Antibody variants against an archaeal metallopeptidase

An aspartate sits in a loop at this site, between a proline and an arginine. On one side lies a helix rich in charged residues, and on the other, strands bearing hydrophobic side chains. The target is a metallopeptidase from Candidatus Methanomethylicaceae, possibly just one domain of it, and the binder is an antibody Fv. Structures and binding outcomes alike are computed predictions, with nothing measured at the bench.

Target: MDEMVREVIKKAGMSYIDPDRVLCFRSRGSRSKRVIARCYSLPKIWQMGLNTSAHYIIEVIAERFDRLPHEEKVKVVIHELLHIPKAFGGGLRPHRGYVTNRAVNEIFSRLKSQ

Starting design: VH: EVQLVESGGGLVQPKGSLKLSCAASGFNFLIATMNWVRQAPGKGLEWVARIRPKLSDYVTYYADSVKDRFTISRDDSQSMLYLQMNNLKTEDTAMYYCVRGSEYYWGQGTSVTVSS VL: DIQMTQSPASLSASVGETVTITCRASGNVYMLLAWFQQKQGKSPQLLVYNANKRADGVPSRFSGSGSGTQYSLKINSLQPEDFGSYYCQHTSDHPYTFGGGTKLEIK

Folding the sequences together gives this model.
Amino acid sequence: MDEMVREVIKKAGMSYIDPDRVLCFRSRGSRSKRVIARCYSLPKIWQMGLNTSAHYIIEVIAERFDRLPHEEKVKVVIHELLHIPKAFGGGLRPHRGYVTNRAVNEIFSRLKSQ
Amino acid sequence: EVQLVESGGGLVQPKGSLKLSCAASGFNFLIATMNWVRQAPGKGLEWVARIRPKLSDYVTYYADSVKDRFTISRDDSQSMLYLQMNNLKTEDTAMYYCVRGSEYYWGQGTSVTVSS
Amino acid sequence: DIQMTQSPASLSASVGETVTITCRASGNVYMLLAWFQQKQGKSPQLLVYNANKRADGVPSRFSGSGSGTQYSLKINSLQPEDFGSYYCQHTSDHPYTFGGGTKLEIK
Repeated sequence: MDEMVREVIKKAGMSYIDPDRVLCFRSRGSRSKRVIARCYSLPKIWQMGLNTSAHYIIEVIAERFDRLPHEEKVKVVIHELLHIPKAFGGGLRPHRGYVTNRAVNEIFSRLKSQ
Repeated sequence: EVQLVESGGGLVQPKGSLKLSCAASGFNFLIATMNWVRQAPGKGLEWVARIRPKLSDYVTYYADSVKDRFTISRDDSQSMLYLQMNNLKTEDTAMYYCVRGSEYYWGQGTSVTVSS
Repeated sequence: DIQMTQSPASLSASVGETVTITCRASGNVYMLLAWFQQKQGKSPQLLVYNANKRADGVPSRFSGSGSGTQYSLKINSLQPEDFGSYYCQHTSDHPYTFGGGTKLEIK
């Protein structure tokens, strides 16, 4: 997963994302939901309190993520990375208008042509 | 203030072993990606190895020149980065720097000389 | 592995001149490129990251540019303290290779 995230950042032109500050976490034993992955940010108040910079966590629900075909895993990763704004400052983009199936599929098509 | 202090360098014979340490302070080591970079006397910089934080499963990466001979590791409870160097060669002679991830904070270095 | 070809290997210039150092990658590094300055007897220090973003505390006379396989570091109005060695490094893929360096000597 660490390599997949780095590859998507690189090939999707998301150079504003620092891959060292994107943490790739695999969780297990989750209550059954339709969620496969989540993107979390370290908000500015936490950054100040911990004397650290902006960081993001991409969590995958291992039981649900591991069953996916490779292409669907890549699309899940694209989807979560689209939540990270260009400022890379600890904010998150909403789904509406920013993180859409259309945006994911367009990025996925670009990755395949590289 | 961020500080990275390397130690454990010295003179060692070829095929010998040496373990370098880097004591880290002034930042959250638990979430940091850490690197070793070396510089042979009078030469340029060479990236050696990298280790991801615990949350990213401690994934490691190595330059081909050191693969299978060097092992990068970390002790998060002590905020320590390590480089175990085995089967040392004269071309491993260099200043070894501890470097914090993408923020590019560098230690002062520790000198390793591999000579008969 | 991506090779970084840095030029020139050495450069001599006068205070007040503008100099440009270049790095060419053997493959696309996707703007994942940093520039470092190393003064004699010291550890390297970051100047520029992500090809064109100046690190905190770095004077505005330093600027980075480029994309794809070609990148440059420009130093406007050269100062005496700019003497030293300069290195580029890509972080697009492992290994994270450095350029061969440029030694900048001030006349």

HC and LC mark the antibody's heavy and light chains, each numbered sequentially rather than by an antibody scheme. At the start, HC faces the target's D20 loop, its strands and the beginning of its helix, while LC lies along the helix near target R6, K10 and K11. Each variant is made from, and compared with, the best design so far, called the baseline.

Variant 1. HC I31→L with HC S56→T — predicted call: better. In CDR-H1, isoleucine rests against target L23 and H55, whereas leucine keeps only H55. In CDR-H2, serine's hydrogen bond to the target C24 backbone gives way to threonine contact with target D2. Both substitutions are conservative, and these contacts neither explain the gain nor show which supplies it. The pair enters the baseline.

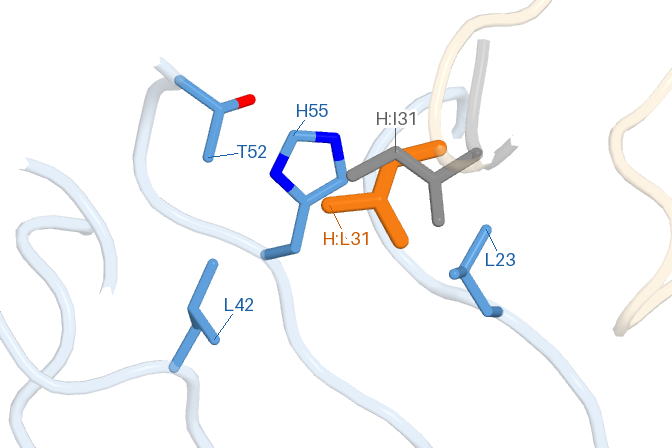
HC I31→L beside target L23, L42, T52 and H55, with the old side chain gray, the new one orange and target residues blue. Each close-up shows one of several predicted models, with close polar atoms joined by dashes; only those that persist from model to model count as bonds in the text.

Variant 2. The HC F27→D change is predicted to be roughly neutral for binding. This CDR-H1 phenylalanine only grazes target N51, and aspartate finds no lasting partner. HC S102 also loses a contact with target D20. Trading a ring for a charge with so little effect suggests that position 27 is peripheral to the interface. The baseline stands.

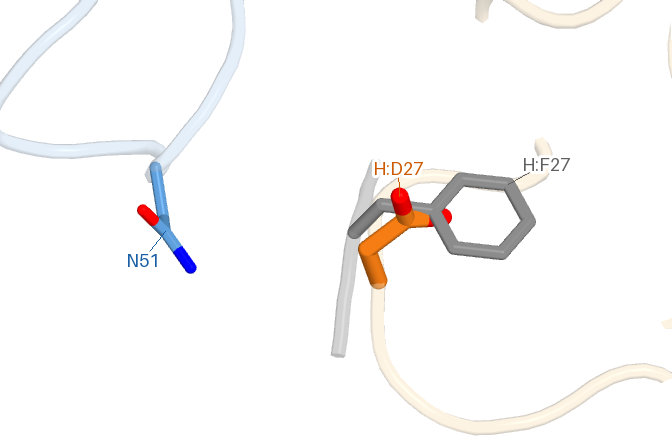
HC F27→D near target N51.

Variant 3. Under HC R50→H and HC P53→V, predicted binding to the target is worse. Both lie in CDR-H2. Arginine forms a salt bridge with target D20, which the shorter, mostly neutral histidine hardly reaches, and valine loosens proline's contact with target L23. HC T33 gains a hydrogen bond to D20, but HC R52 lets go of the target backbone at P19, D20 and V22, pairing with target E3 and approaching positive R6. Either change could be unsettling the loop. Neither is kept.

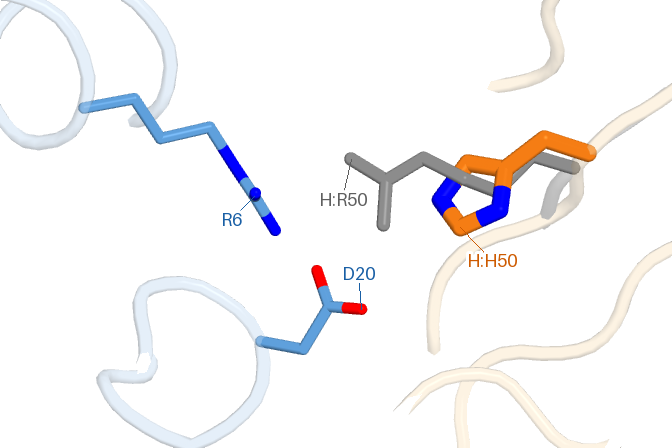
HC R50→H with target R6 and D20.

Variant 4. Here's the takeaway for LC S92→Y: predicted binding deteriorates. This CDR-L3 position keeps its backbone hydrogen bond to target K10, and the ring adds contact with that lysine. However, LC Y30 loses its own contact with K10, LC T91 loses its backbone bond to target R6, and HC S102 shifts from target D20 to R21. The bulky ring probably displaces useful neighbors. Serine stays.

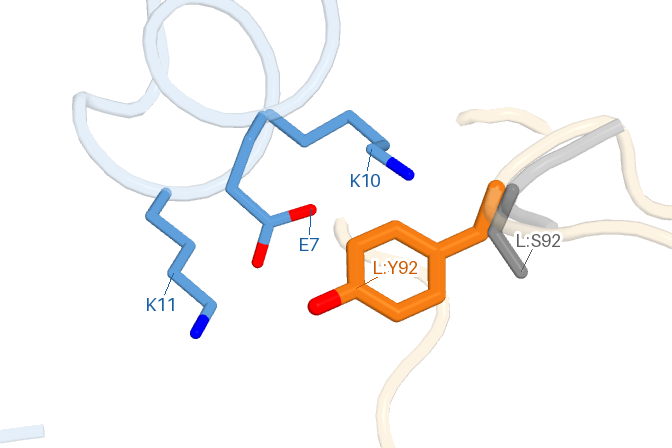
LC S92→Y with target E7, K10 and K11.

Variant 5. HC R52→Q with HC R100→N — predicted call: much worse. In the baseline, R52 forms salt bridges with target D2 and D20 and hydrogen-bonds to the backbone of P19, D20 and V22. HC R100, in CDR-H3, merely brushes target T52. The variant cannot be placed reliably, so its contacts are unknown. Losing R52 is the likelier cause, since glutamine lacks its charge and reach. Both arginines stay.

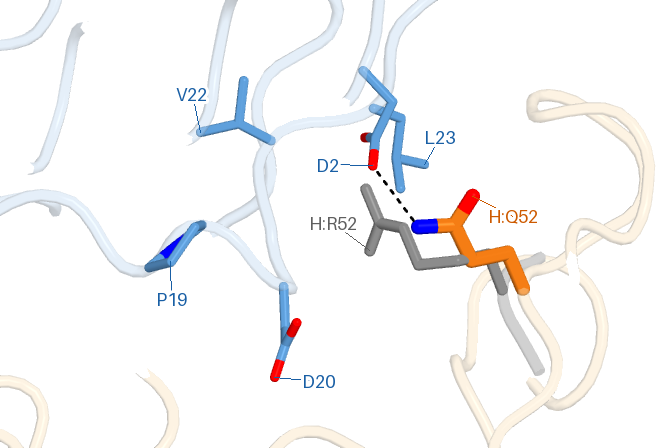
HC R52→Q with target D2, P19, D20, V22 and L23.

Variant 6. The combined HC R52→F, HC L55→I and HC G101→A change hurts predicted binding badly. No dependable arrangement of the complex emerges. In the baseline, L55 of CDR-H2 nestles against target L23, F25 and I57, and G101 of CDR-H3 skims target D20. Phenylalanine can make none of arginine's side-chain hydrogen bonds or salt bridges, which makes it the leading suspect. All three are dropped.

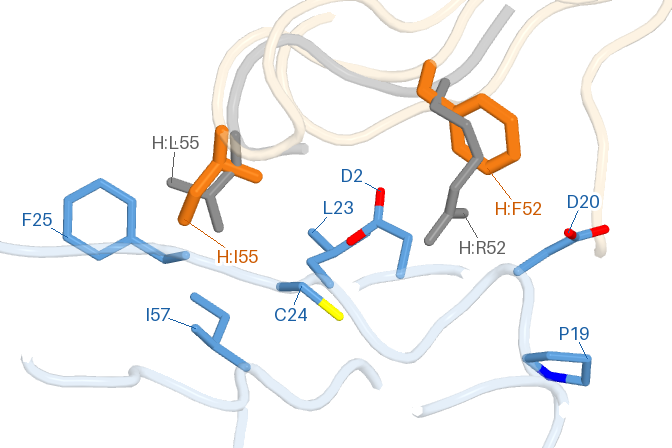
HC L55→I and HC R52→F with target D2, D20, L23, F25 and I57.

Variant 7. Under HC R52→K and LC N50→E, predicted binding to the target is much worse. Lysine preserves the salt bridge to target D2 but loses the one to D20 and the backbone hydrogen bonds. In CDR-L2, asparagine touches target S15 only lightly, as glutamate does S15 and Y16. HC T56 gains contact with target C24. Although the LC change may contribute, positive charge alone seems insufficient at HC 52: arginine's flat guanidinium can engage several oxygens in a way lysine's amine cannot. The baseline is unchanged.

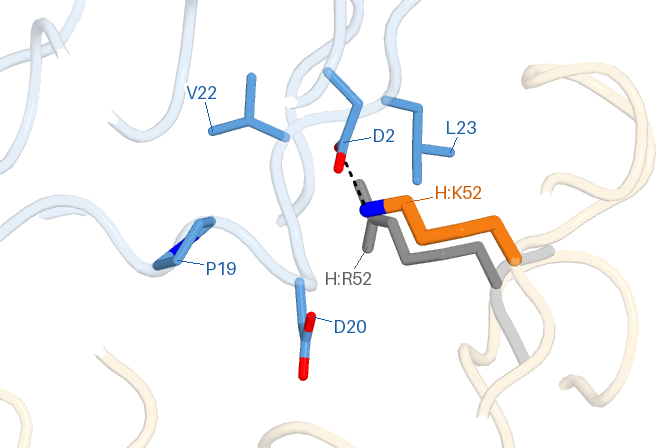
HC R52→K with target D2, P19, D20, V22 and L23.

Variant 8. Here's the takeaway for HC L31→W and HC R52→H: predicted binding deteriorates sharply. The binder's position becomes too uncertain to read contacts from. Tryptophan may crowd the spot where leucine meets target H55, and histidine is probably too short and too weakly charged to link target D2 with the D20 loop. Their effects cannot be separated, and neither carries forward.

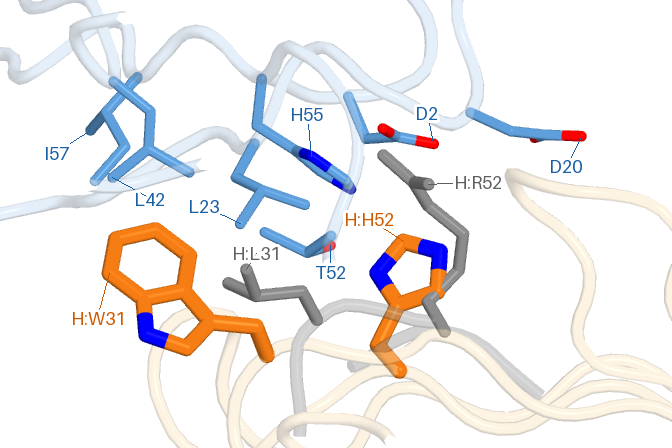
HC R52→H and HC L31→W with target D2, D20, L23, T52 and H55.

Variant 9. HC R52→G with HC L55→P — predicted call: much worse. Again there is no trustworthy bound structure. Glycine removes the side chain that grips the D20 loop, while proline shortens the one covering target L23, F25 and I57 and may distort CDR-H2. Both are discarded. Every replacement of R52 so far has a companion change, but the shared result points to this arginine.

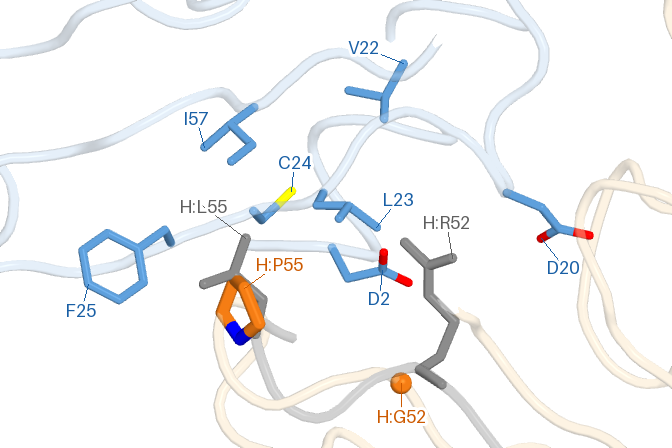
HC R52→G and HC L55→P with target D2, D20, L23, F25 and I57.

Variant 10. The LC Y30→D change hurts predicted binding. This CDR-L1 tyrosine lies against target K10 and K11, whereas aspartate touches only K10 and forms no salt bridge. An acid looks like a natural partner for lysines, but their long hydrocarbon stems appear better served here by a broad ring. Tyrosine stays.

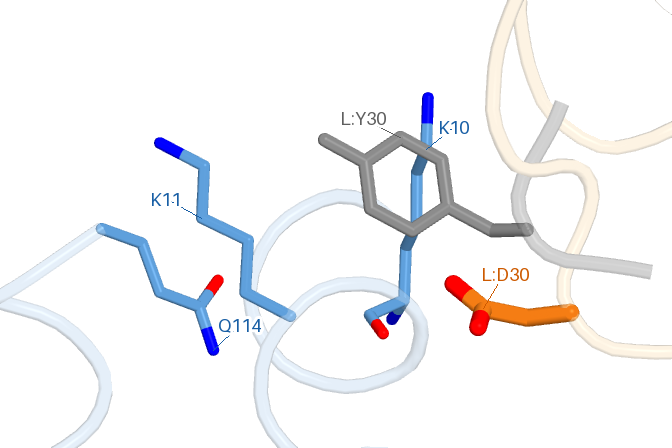
LC Y30→D with target K10, K11 and Q114.

Variant 11. Under HC G26→P, HC T56→Y and LC L32→I, predicted binding to the target is much worse. Proline removes a CDR-H1 backbone hydrogen bond to target N51, though neighboring HC F27 now meets target L50. In CDR-L1, isoleucine preserves the contact with target K10. Tyrosine reaches beyond target D2 to hydrogen-bond with the backbone of V22, L23 and C24. Meanwhile HC R52 loses its backbone bonds to D20 and V22, and HC P53 leaves L23. The tyrosine may be intruding on both, though no change is isolated. None is kept.

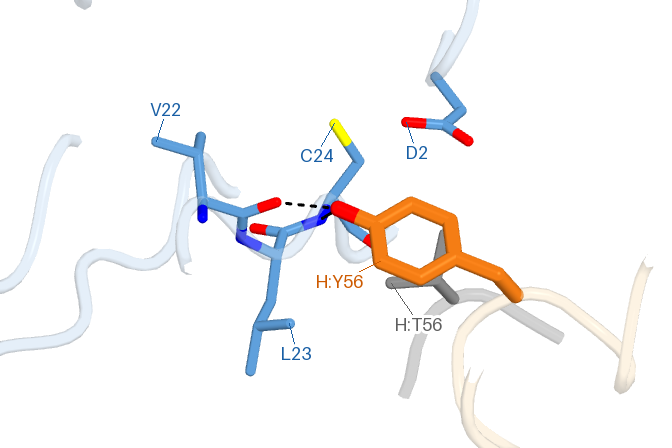
HC T56→Y with target D2, V22, L23 and C24.

Variant 12. Here's the takeaway for HC L31→I, HC S102→L and LC Y96→V: predicted binding deteriorates. Restoring isoleucine recovers contact with target L23. In CDR-H3, leucine still contacts target D20 but lacks the hydroxyl that bonds to target D18. In CDR-L3, valine gives up tyrosine's hydrogen bond to target R6, and the LC T91 backbone bond to R6 also disappears. Weaker support around D18 and R6 is a plausible cause. The baseline stands.

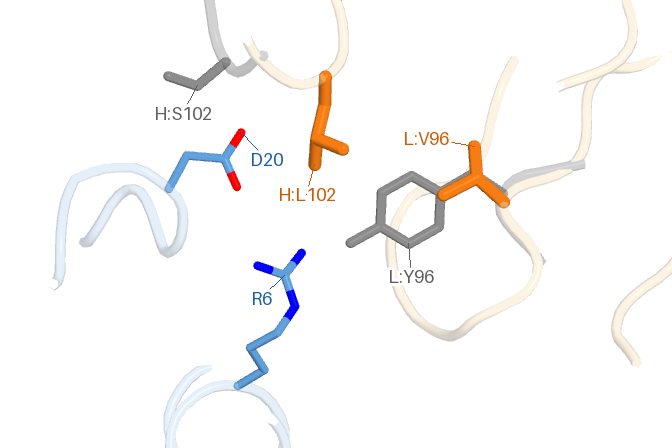
HC S102→L and LC Y96→V with target R6 and D20, the old binder laid onto the new pose.

Variant 13. HC L55→I — predicted call: better. Isoleucine covers the same target residues as leucine, L23, F25 and I57, and HC R52 gains contact with target D2. Branching nearer the backbone may fit this hydrophobic strand surface better or steady CDR-H2. The result also suggests that the other changes account for the loss in variant 6. HC I55 joins the baseline.

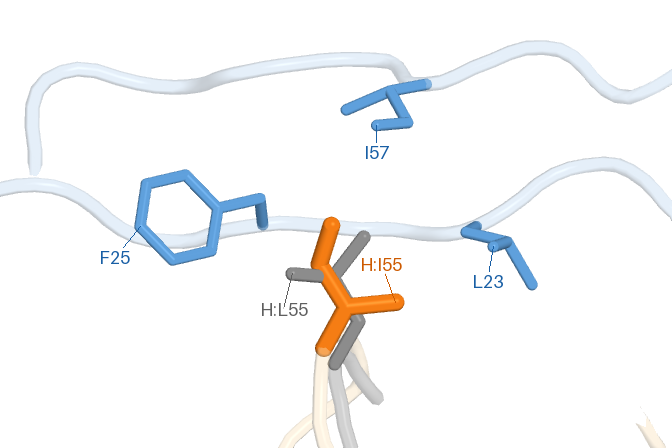
HC L55→I with target L23, F25 and I57.

Variant 14. The combined HC N28→D, HC L31→Q and HC P53→L change hurts predicted binding badly. The complex is too uncertain to assign new contacts. In the baseline, N28 of CDR-H1 skims target L50 and T52, L31 rests against target T52 and H55, and P53 meets target L23. Making position 31 polar or freeing the backbone at 53 could spoil the fit against the strands. All three are dropped.

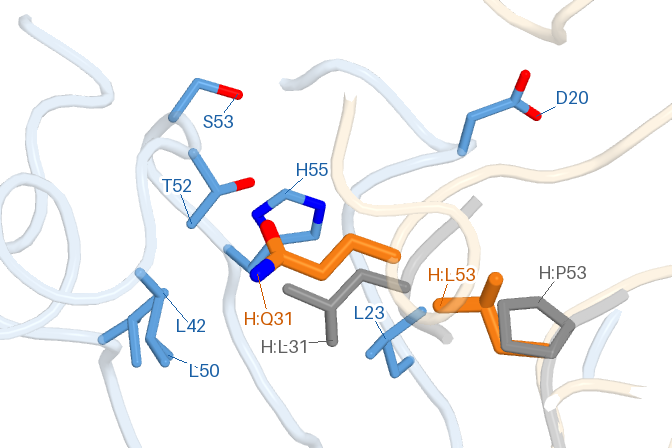
HC L31→Q and HC P53→L with target L23, T52 and H55, the variant laid onto the earlier design's pose.

Variant 15. Under HC T33→N, LC H94→Y and LC Y96→F, predicted binding to the target is better. In CDR-H1, asparagine turns a simple contact with target D20 into a hydrogen bond to its backbone. In CDR-L3, histidine only brushes target E3, and tyrosine is similarly light on D2, E3 and R6. Phenylalanine gives up the hydrogen bond to R6 but stays nearby.

Elsewhere, LC S92 adds a hydrogen bond to target K10, HC V59 meets D2, and HC T56 moves from D2 and the C24 backbone to L23. HC R52 loses its D20 salt bridge but retains its backbone bonds. The credit cannot be divided, although set beside variant 12, this hints that the ring at LC 96 matters more than its hydroxyl. All three enter the baseline.

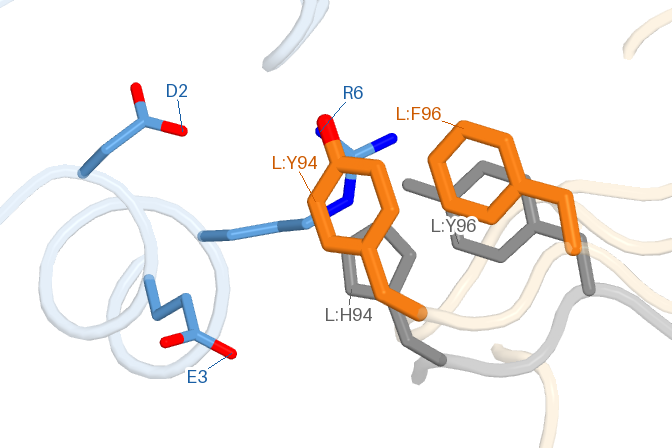
LC H94→Y and LC Y96→F with target D2, E3 and R6.

Variant 16. Here's the takeaway for HC R50→Y, HC S102→R and LC T91→W: predicted binding deteriorates. Tyrosine reduces the salt bridge with target D20 to a hydrogen bond, while the new arginine forms a bridge where serine had only a glancing contact. Tryptophan keeps the backbone bond to target R6 and adds contact with P19 and D20. However, HC R52 approaches positive R6, and LC S92 loses its added bond to target K10. Three large side chains may overcrowd the D20 loop. None is kept.

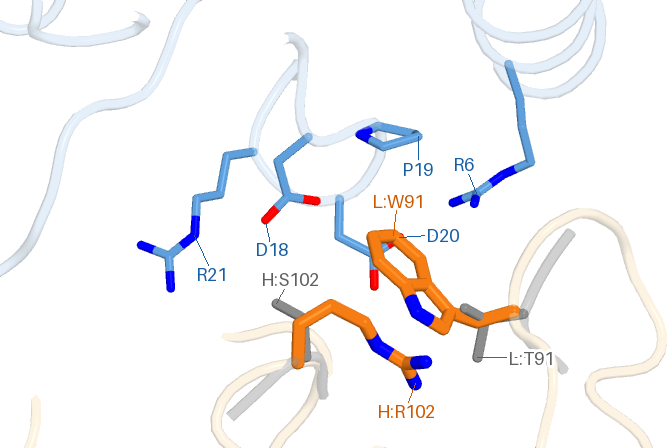
LC T91→W and HC S102→R with target R6, D18, P19, D20 and R21.

Variant 17. LC T91→P, LC S92→A and LC F96→P — predicted call: much worse. The hydrogen bonds from LC 91 to target R6 and LC 92 to target K10 vanish, leaving both positions just grazing R6, and LC 96 loses touch with the target. HC N33 and S102 gain contacts with target D20, but HC V59 leaves D2. Two new prolines probably reshape CDR-L3 so that its backbone no longer meets the helix. The baseline stands.

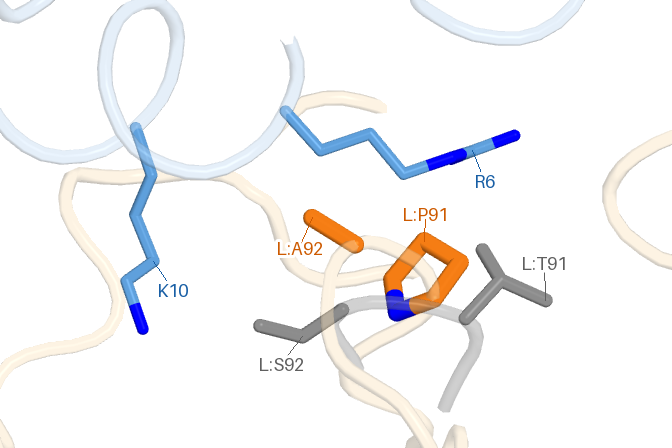
LC S92→A and LC T91→P with target R6 and K10.

Variant 18. The combined HC L31→V, HC E103→R and LC D93→A change hurts predicted binding. Valine touches target H55 in place of T52. In CDR-H3, reversing the charge trades a salt bridge with target R21 for one with D18 and leaves arginine beside positive R21. In CDR-L3, alanine removes an acid from near target E7 but also sacrifices its salt bridge to K10. The lost pairings probably outweigh the gains. None is kept.

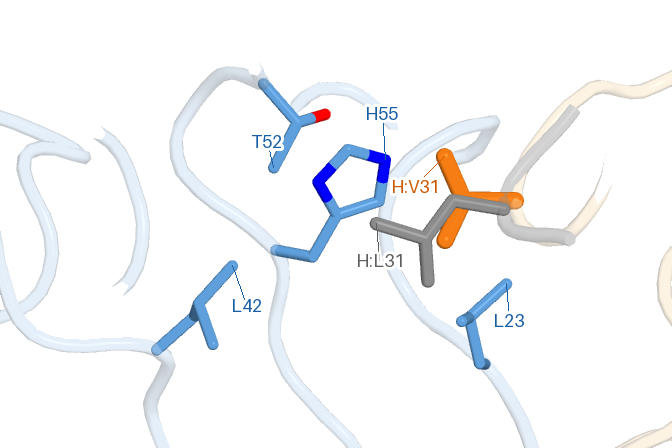
HC L31→V with target L23, L42, T52 and H55.

The best design overall is variant 15, with a confidently modelled interface and much better predicted binding than the start. It carries HC I31→L, T33→N, L55→I and S56→T, plus LC H94→Y and Y96→F.

Final design: VH: EVQLVESGGGLVQPKGSLKLSCAASGFNFLLANMNWVRQAPGKGLEWVARIRPKITDYVTYYADSVKDRFTISRDDSQSMLYLQMNNLKTEDTAMYYCVRGSEYYWGQGTSVTVSS VL: DIQMTQSPASLSASVGETVTITCRASGNVYMLLAWFQQKQGKSPQLLVYNANKRADGVPSRFSGSGSGTQYSLKINSLQPEDFGSYYCQHTSDYPFTFGGGTKLEIK

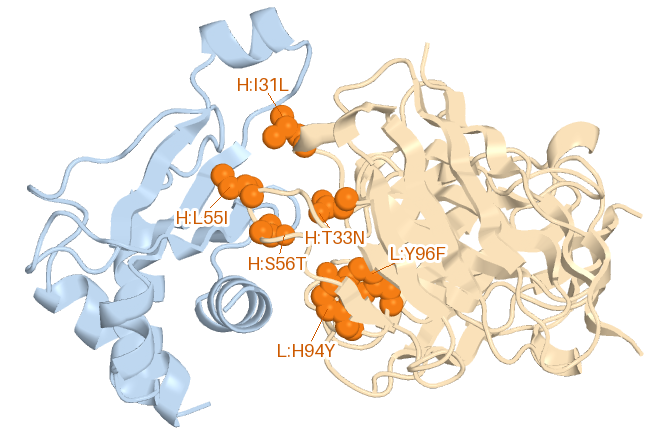
The final complex, with the target pale blue, the binder pale orange and side chains that differ from the start as orange spheres.

At the target's D20 loop, the predictions favor arginine at HC 52, bonding to the backbone of P19, D20 and V22 while pairing with D2. Around it they favor a second arginine at HC 50 for the D20 side chain, asparagine at HC 33 for its backbone, and an acid at HC 103 for target R21. On the strands, they favor compact hydrophobic shapes: isoleucine at HC 55 over target L23, F25 and I57, proline at HC 53 and threonine at HC 56 against L23, and leucine at HC 31 near target T52. Along the helix, they favor an aromatic ring at LC 30, serine at LC 92 and an acid at LC 93 around target K10, with the LC 91 backbone and a ring at LC 96 facing target R6.

They disfavor replacing HC R52, even with lysine, removing the ring at LC 30, adding prolines to CDR-L3, and placing bulk at LC 92 or HC 56, where new contacts come with the loss of existing ones. Most of these preferences are inferred from changes made together, and all await experiment.